# Shaping a nanobody to a winged helix-turn-helix domain

A single cysteine sits on a β-strand of this winged helix-turn-helix domain-containing protein from Streptosporangiaceae. Small nonpolar residues flank it, and charged ones border the patch that the nanobody (VHH) was modelled against.

Target sequence: MREPWPFEKVAAAVIEGIDRGGYEPDEVLPSETEMMEEYGVAKKTVRAAVALLREQGWVCTVPTIGTFVASRDKWPTAS

Starting nanobody: QVQLVESGGGLVQAGGSLRLSCAASGSISSIQVMGWYRQAPGKERELVAAILISSGKTYYADSVKGRFTISRDNAKNTVYLQMNSLKPEDTAVYYCAAYLYGERNPYWGQGTQVTVSS

Computed backbone of the complex, before any changes:
């Protein structure tokens, strides 16, 4: 069984959006509320997804401003 | 590990200007965002301005828009805060902060005092 957890599905969707050019480096991601509505998930799930993205190097969070997509050279898929 | 050293604070009359500097050293290639925060006596530390290191995109608190400008010198790994039209309400300790990719908590400088007299 390979069913991912809900927050992993959200994180994967954000990563796909980054890879497809839907989110560019230095772009601010949608708010927590907007992501809850877009993906149909609870706030805790959005927060877990963002935490995973940050740990992997996809994003950086600055309190008060938001969550930013990292530079391409920092992405975990950069080679 | 990143070390941040602020300078440029001081005493200035209302309407005057100061330029703060923050020099970064250590693992500086991991810095994604640098910014300035301030804390007045009895108040919480608040964001003043931030700059994304890769793009140079800037962000400002509403209270300082049009008066303060954040910039960076790529060659010196230094960010600046140009503070114009200073008001007594700008009196605070100003701290430099650096946010590194993969880390939730920023690195902080020691702080520099800015005092604006009427």
């Amino acid at each position: 069984m390979r069913e991912p957890w809900p927050f992993e599905k959200v994180a994967a969707a954000v990563i796909e959006g980054i890879d497809r050019g839907g989110y560019e480096p230095d772009e601010v991601l949608p708010s927590e509320t907007e992501m809850m509505e877009e993906y149909g998930v609870a706030k805790k799930t959005v927060r877990a997804a963002v935490a995973l993205l940050r740990e992997q190097g996809w994003v950086c969070t600055v309190p008060t401003i938001g969550t930013f997509v990292a530079s391409r050279d920092k992405w975990p898929t950069a080679s | 590990q990143v070390q941040l050293v602020e300078s440029g604070g001081g005493l200035v009359q209302a309407g005057g200007s100061l330029r703060l500097s923050c020099a970064a050293s250590g693992s500086i290639s991991s810095i994604q965002v640098m910014g300035w925060y301030r804390q007045a006596p009895g108040k919480e530390r608040e964001l003043v301005a931030a700059i994304l290191i890769s793009s140079g995109k800037t962000y400002y608190a509403d209270s300082v828009k049009g008066r303060f400008t954040i910039s960076r010198d790529n060659a010196k790994n230094t960010v600046y805060l140009q503070m114009n039209s200073l008001k007594p309400e700008d009196t605070a300790v100003y701290y430099c902060a650096a946010y590194l990719y993969g880390e939730r908590n920023p690195y902080w400088g020691q702080g520099t005092q800015v005092t604006v007299s009427s």

All structures and outcomes here came from computation, and none was measured in an experiment. Residues are numbered sequentially along each chain, without an antibody numbering scheme. Each step altered the current lead, meaning the best design so far, and was compared with it.

## CDR3 along the target's strand

The first step was R104Y. The binder's R104 lay close to the target's R54, pairing two positive charges. Predicted binding was essentially unchanged, and the starting design remained the lead. The tyrosine only grazed target R54, so removing the like charge apparently offered little.

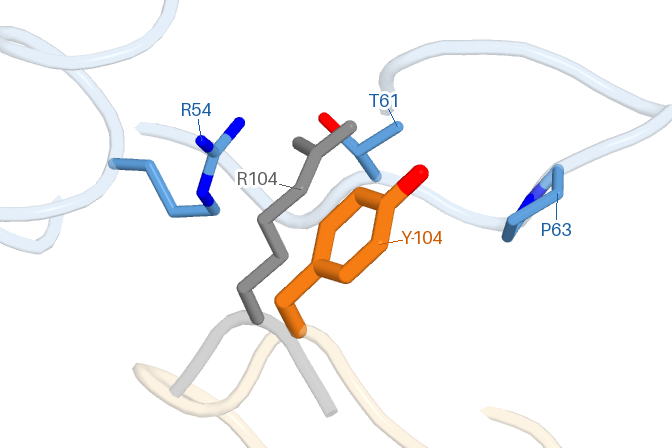
R104Y near target R54, T61 and P63, with the old side chain in gray, the new one in orange and target residues in blue. Dashes in these pictures mark polar contacts in a single prediction; the description keeps to bonds found in a majority of the models.

Y99K replaced a CDR3 ring that rested on the target's V62 and P63. It was predicted to weaken binding and was dropped. The lysine could not be placed reliably, though a flexible, charged chain would plausibly be a poor cover for two nonpolar residues.

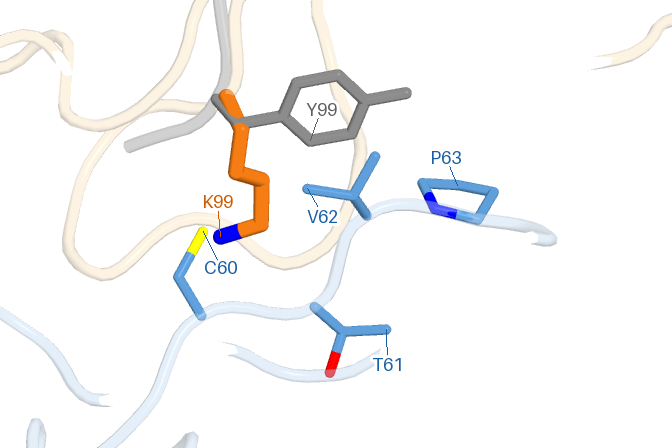
Y99K beside target C60, T61, V62 and P63.

Y99F removed only the hydroxyl from the same ring over target V62 and P63. Predicted binding held level, and the lead kept its tyrosine. Phenylalanine preserved both contacts, suggesting that the ring mattered more than its hydroxyl.

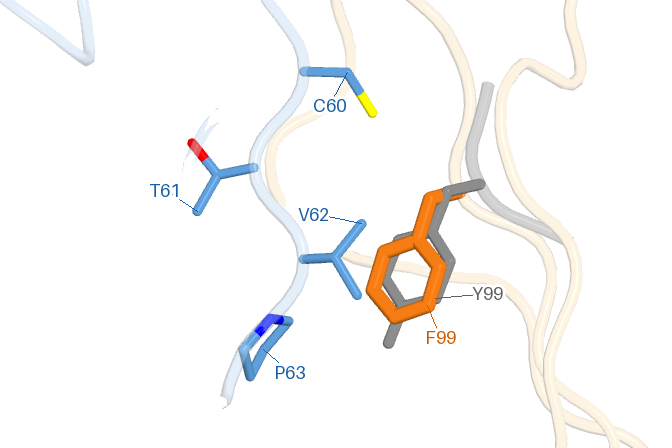
Y99F beside target C60, T61, V62 and P63.

Y101I changed a CDR3 residue that lay against the target's K74. The result was a predicted gain, and this design became the current lead. Isoleucine kept that contact and added target G57 and A70, probably because a compact, branched side chain could settle beside these small residues. The binder's Q32 also gained contacts with target A70 and the S71 backbone. In CDR2, S54 and the S55 backbone lost hydrogen bonds to target D26, while S54 found one to target D73.

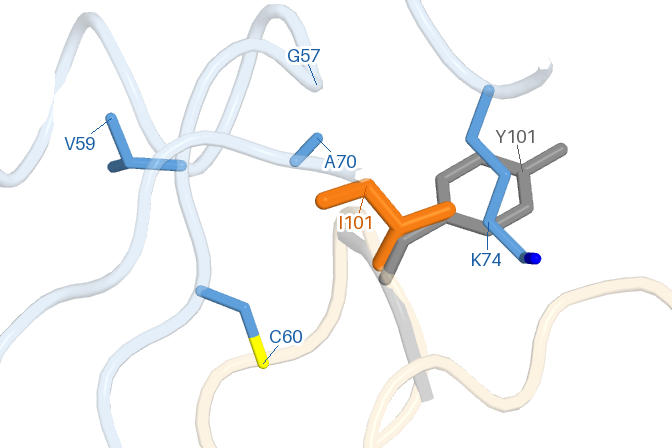
Y101I among target G57, V59, C60, A70 and K74.

## Around the cysteine and the neighboring surfaces

Q32N/R104P combined changes in CDR1 and CDR3. The binder's Q32 lay on target C60 and A70 and hydrogen-bonded to D26 and the backbones of V69 and S71, while its R104 still faced target R54. Together the changes gave a predicted loss and were discarded. Asparagine retained only the C60 contact, proline hardly reached R54, and binder S54 lost hydrogen bonds to target D73 and K74. The shorter reach of asparagine was a plausible cause, although this step could not separate the two changes.

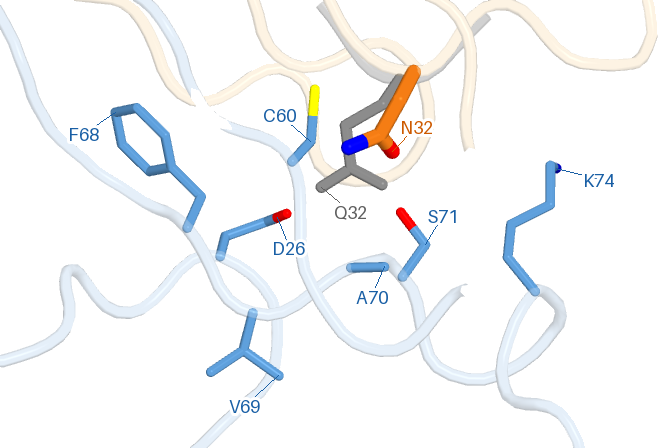
Q32N beside target D26, C60, V69, A70 and S71.

Q32F put an aromatic ring in place of that glutamine, with its hydrogen bonds and its contacts to target C60 and A70. Binding was predicted to weaken greatly, so the glutamine stayed. No dependable placement emerged for the ring, which may have been too broad and rigid for the space.

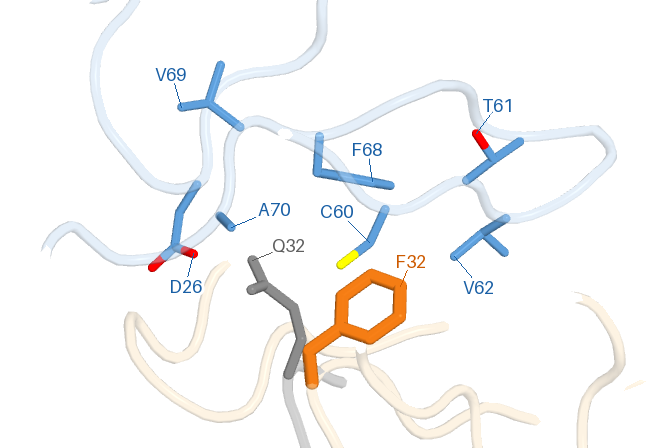
Q32F beside target D26, C60, F68, V69 and A70.

L100I rearranged the branching of a CDR3 side chain that just brushed target C60. It made no appreciable difference to predicted binding and was not adopted. Isoleucine had no lasting contact with the target, consistent with a position that contributed little directly.

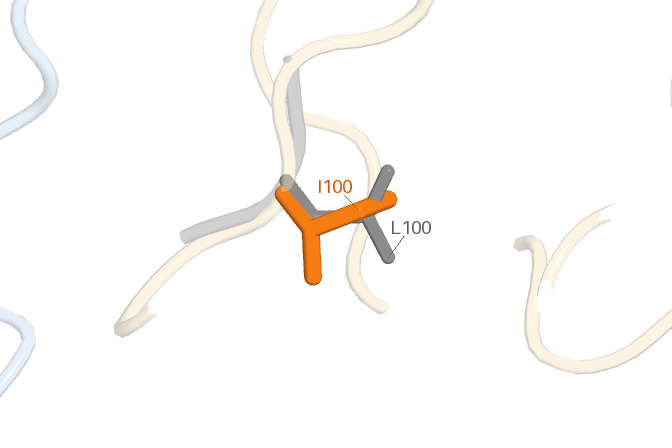
L100I, with no target residue close enough to be drawn.

Y59W enlarged the CDR2 ring that lay across the target's I65 and F68. This step was predicted to weaken binding, and tyrosine was retained. Tryptophan touched target T64 and I65 but left F68, and binder Q32 lost its hydrogen bond to the target's S71 backbone. The larger ring seemed unable to occupy the tyrosine's position.

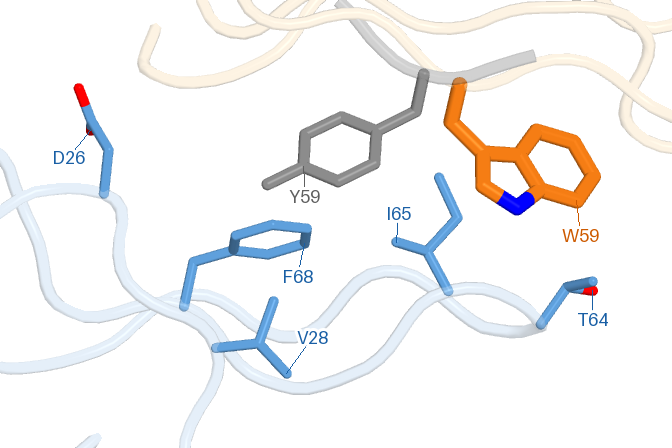
Y59W near target T64, I65 and F68.

I101P replaced the binder's isoleucine against target G57, A70 and K74. A predicted loss followed, leaving the lead as it was. Proline kept A70 and K74 but no longer reached G57. Binder S29 and S30 gained contacts with target K74, and Y99 with C60, while Q32 and S54 lost hydrogen bonds. Proline's short reach and constrained backbone may have shifted how the loops sat.

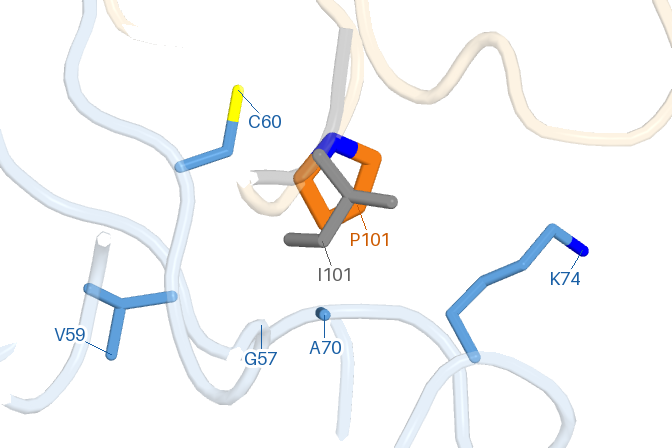
I101P among target G57, V59, C60, A70 and K74.

Q32M/G102R exchanged the glutamine that bridged target D26, C60, V69, A70 and S71, along with a CDR3 glycine that scarcely touched target R54. The pair was predicted to strengthen binding, and both changes entered the current lead. Methionine gave up the glutamine's hydrogen bonds and lay against target C60, A70 and K74. Arginine leaned on target E55 and hydrogen-bonded to its backbone. Binder S54 lost its bonds to target S71, D73 and K74. A flexible nonpolar chain at the cysteine and a longer reach from CDR3 could each have helped, but neither was tested alone.

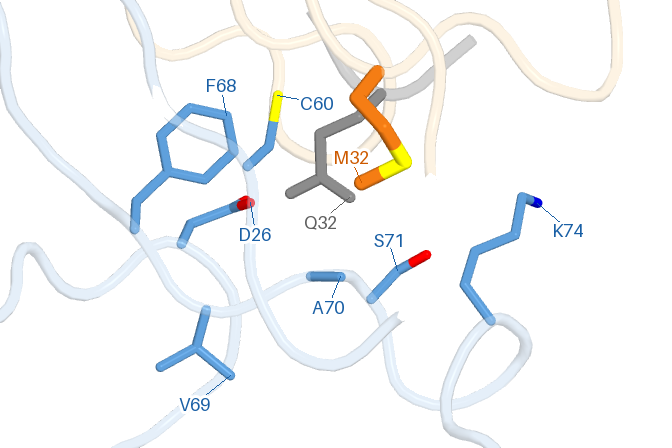
Q32M beside target D26, C60, A70, S71 and K74.

I28V/M32F changed two CDR1 residues. The binder's I28 had no persistent target contact, whereas M32 touched target C60, A70 and K74. The predicted loss was large, and neither change was kept. Valine likewise stayed clear of the target, and phenylalanine kept C60 and A70 but lost K74. The earlier result with Q32F made the ring the likelier cause, though a contribution from I28V could not be excluded.

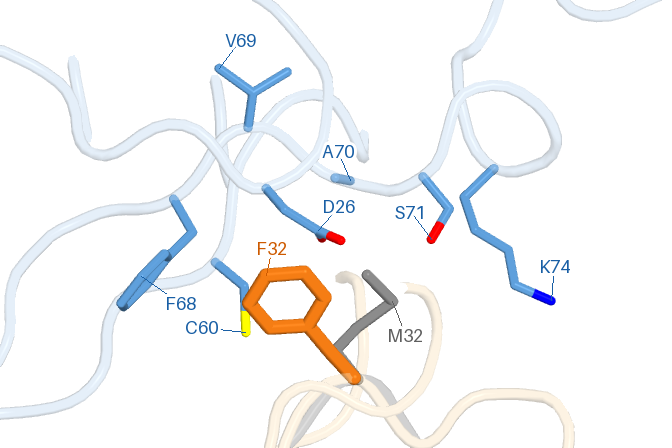
M32F beside target C60, F68, A70, S71 and K74.

## The aspartate edge and the proline patch

S54A removed a CDR2 hydroxyl that, in this lead, only skimmed the target's D26 and S71. Predicted binding stayed about the same, and the serine remained. Alanine was similarly distant, while neighboring binder S55 gained packing and a backbone hydrogen bond with target D26. The hydroxyl at position 54 appeared dispensable in this setting.

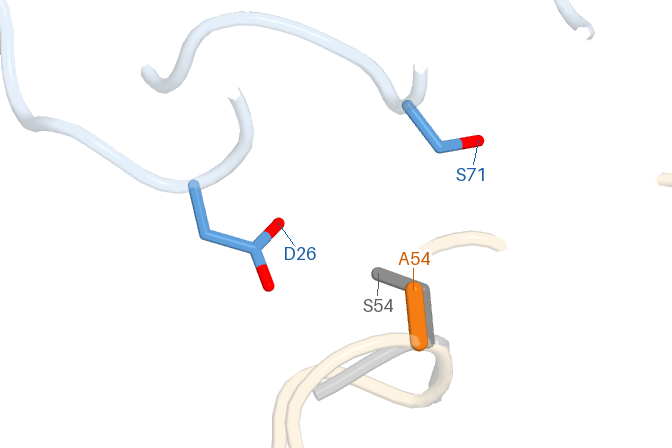
S54A near target D26 and S71.

S54L/S55R replaced that loosely engaged serine and its neighbor, which hydrogen-bonded to target D26. Neither a gain nor a loss was predicted, so the lead stood. Leucine touched target P25, D26 and S71. Arginine lay against D26 and bonded to it through its own backbone, without forming a salt bridge. The added contacts brought no evident benefit, and opposing effects of the two changes remained possible.

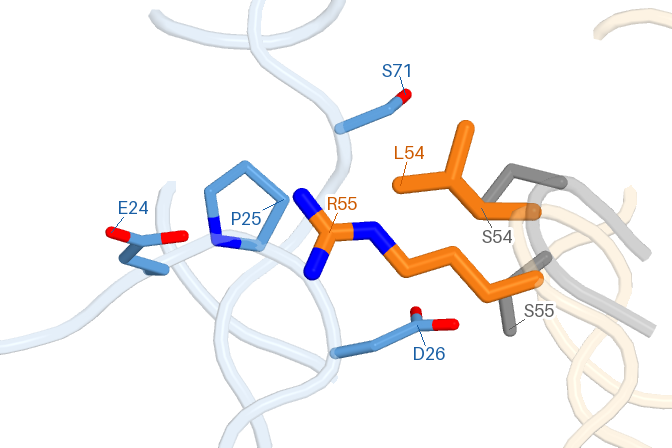
S54L/S55R near target E24, P25, D26 and S71.

Y99L put an aliphatic side chain in place of the CDR3 ring on target V62 and P63. It was predicted to weaken binding sharply and was set aside. Leucine touched target C60 and V62 but lost P63. Binder R104 also stopped packing against target R54, while S55 gained contact with D26. Taken with the lysine and phenylalanine results, this suggested a need for a flat ring spanning valine and proline, which nonpolar character alone could not meet.

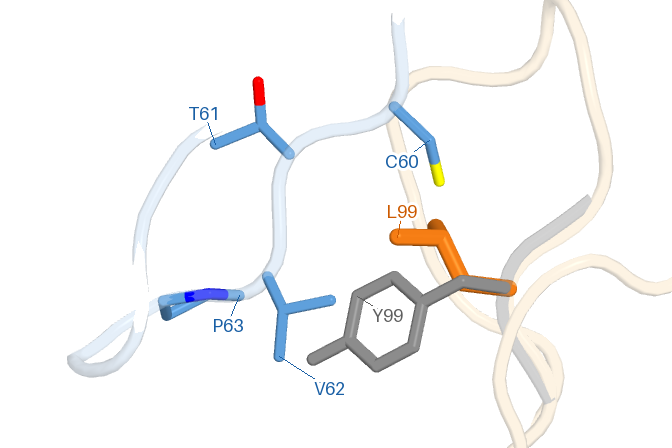
Y99L beside target C60, T61, V62 and P63.

S55I replaced the CDR2 serine that hydrogen-bonded to target D26. This change brought a predicted gain and was carried into the current lead. Isoleucine packed against the aspartate instead. Binder M32 gained contact with target S71, S54 formed a hydrogen bond to S71, and I101 regained contact with A70, although R102 no longer rested on E55. An exposed hydrogen bond competes with water and may be worth little, so trading it for packing could have seated the neighboring residues better.

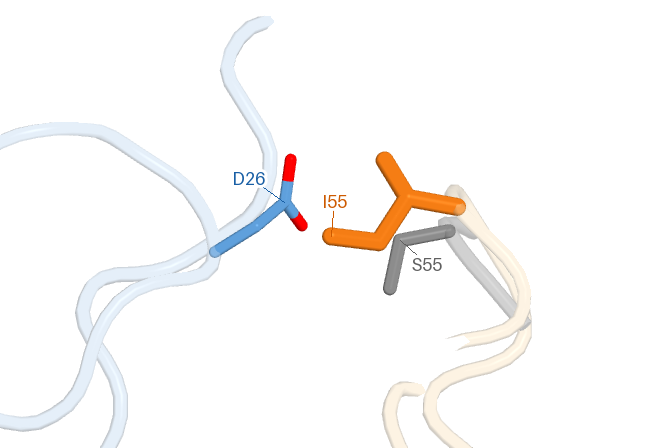
S55I beside target D26.

## The arginine rim and the CDR2 face

R104P, now on its own, removed the CDR3 arginine that lay against the like-charged target R54. Predicted binding was effectively unaltered, and arginine stayed. Proline made no sustained target contact, while framework L47 reached target T64 and binder R102 hydrogen-bonded to the target's E55 backbone. This tolerance pointed to Q32N as the likelier source of the earlier paired loss, although the lead had changed since then.

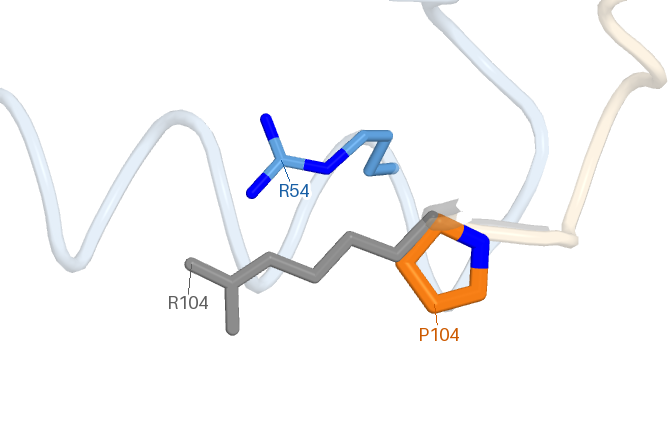
R104P near target R54.

Y59D replaced the CDR2 ring on target I65 and F68 with a short acidic side chain. A large loss was predicted, and the change was rejected. The aspartate's position was uncertain, but losing the ring and bringing a charge to a nonpolar patch would both be expected to hurt.

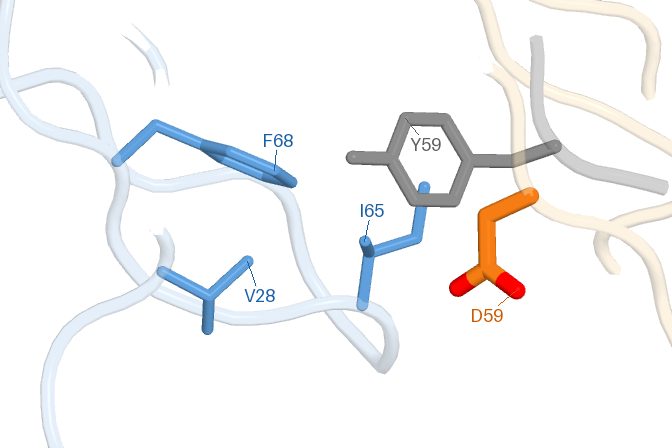
Y59D near target V28, I65 and F68.

Y59F took just the hydroxyl from the tyrosine lying on target I65 and F68. It was predicted to weaken binding greatly, so the lead kept Y59. Phenylalanine maintained both contacts. Elsewhere, binder M32 lost target S71 and V33 lost F68, while the S29 backbone and R102 gained hydrogen bonds to target K74 and the E55 backbone, respectively. The hydroxyl had no identified partner, and the contacts did not explain so large an effect.

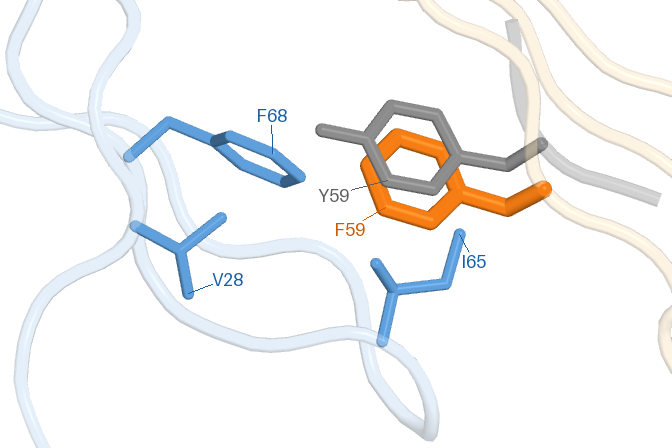
Y59F near target V28, I65 and F68.

S54V replaced a CDR2 serine that by now hydrogen-bonded to both target D26 and S71. The step produced a large predicted loss and was not retained. Valine made only glancing contact with either residue. Binder M32, V33 and I101 lost contacts with target K74, F68 and A70, respectively, while the S29 backbone gained a bond to K74. Alanine and leucine had been tolerated in an earlier lead, so the serine's bonds may have become important only alongside I55, or valine's branching near the backbone may have fitted poorly.

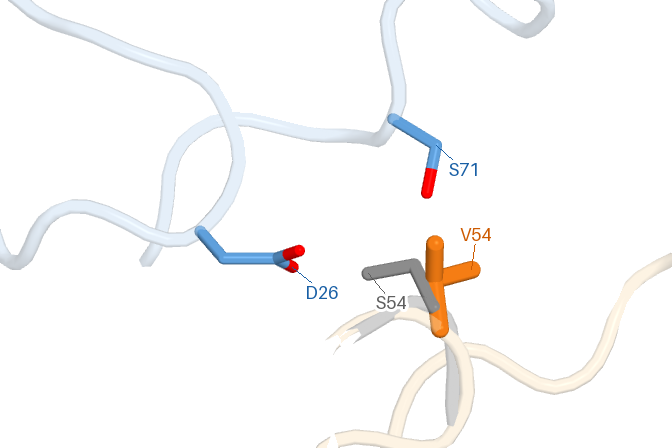
S54V near target D26 and S71.

## The complete interface

The best design overall carried Q32M/S55I/Y101I/G102R. It was predicted to bind far more strongly than the starting nanobody, and its interface was modelled with confidence.

Final nanobody: QVQLVESGGGLVQAGGSLRLSCAASGSISSIMVMGWYRQAPGKERELVAAILISIGKTYYADSVKGRFTISRDNAKNTVYLQMNSLKPEDTAVYYCAAYLIRERNPYWGQGTQVTVSS

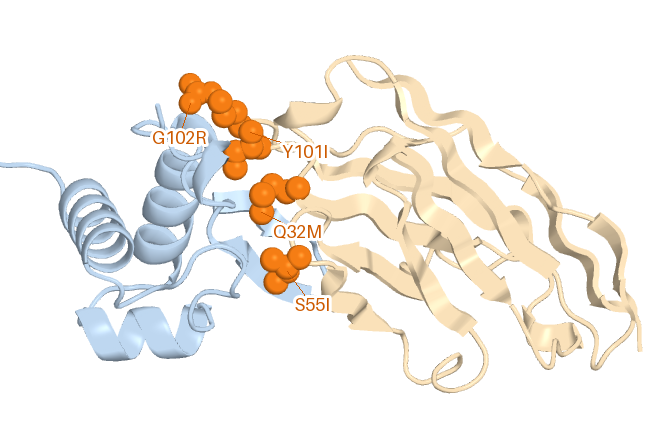
The whole final complex, with the target in pale blue, the binder in pale orange and the side chains that differ from the start as orange spheres.

## What this target wants from a binder

The predictions favored close, largely nonpolar packing around target C60, A70 and K74. Binder M32 supplied a long, flexible chain there, and I101 a compact, branched one that also reached target G57 and V59. Beside them, R102 ended up against target Q56 and G57, bonded to the Q56 backbone, although its benefit was never separated from that of M32.

Two binder rings covered the other nonpolar patches. Position 99 needed an aromatic side chain over target V62 and P63, with tyrosine or phenylalanine serving equally. Position 59, over target I65 and F68, favored tyrosine above every replacement tried. Binder V33, L47 and L52 added packing in this region but were never varied. At target D26, the predictions favored isoleucine at binder position 55, next to a serine at 54 that bonded to D26 and S71.

The choices to avoid, by these predictions, were phenylalanine and probably asparagine at binder position 32, lysine or leucine at 99, proline at 101, tryptophan, aspartate or phenylalanine at 59, and valine at 54 beside I55. Positions 100 and 104 tolerated the single changes tried, and removing the like charge near target R54 offered no predicted advantage.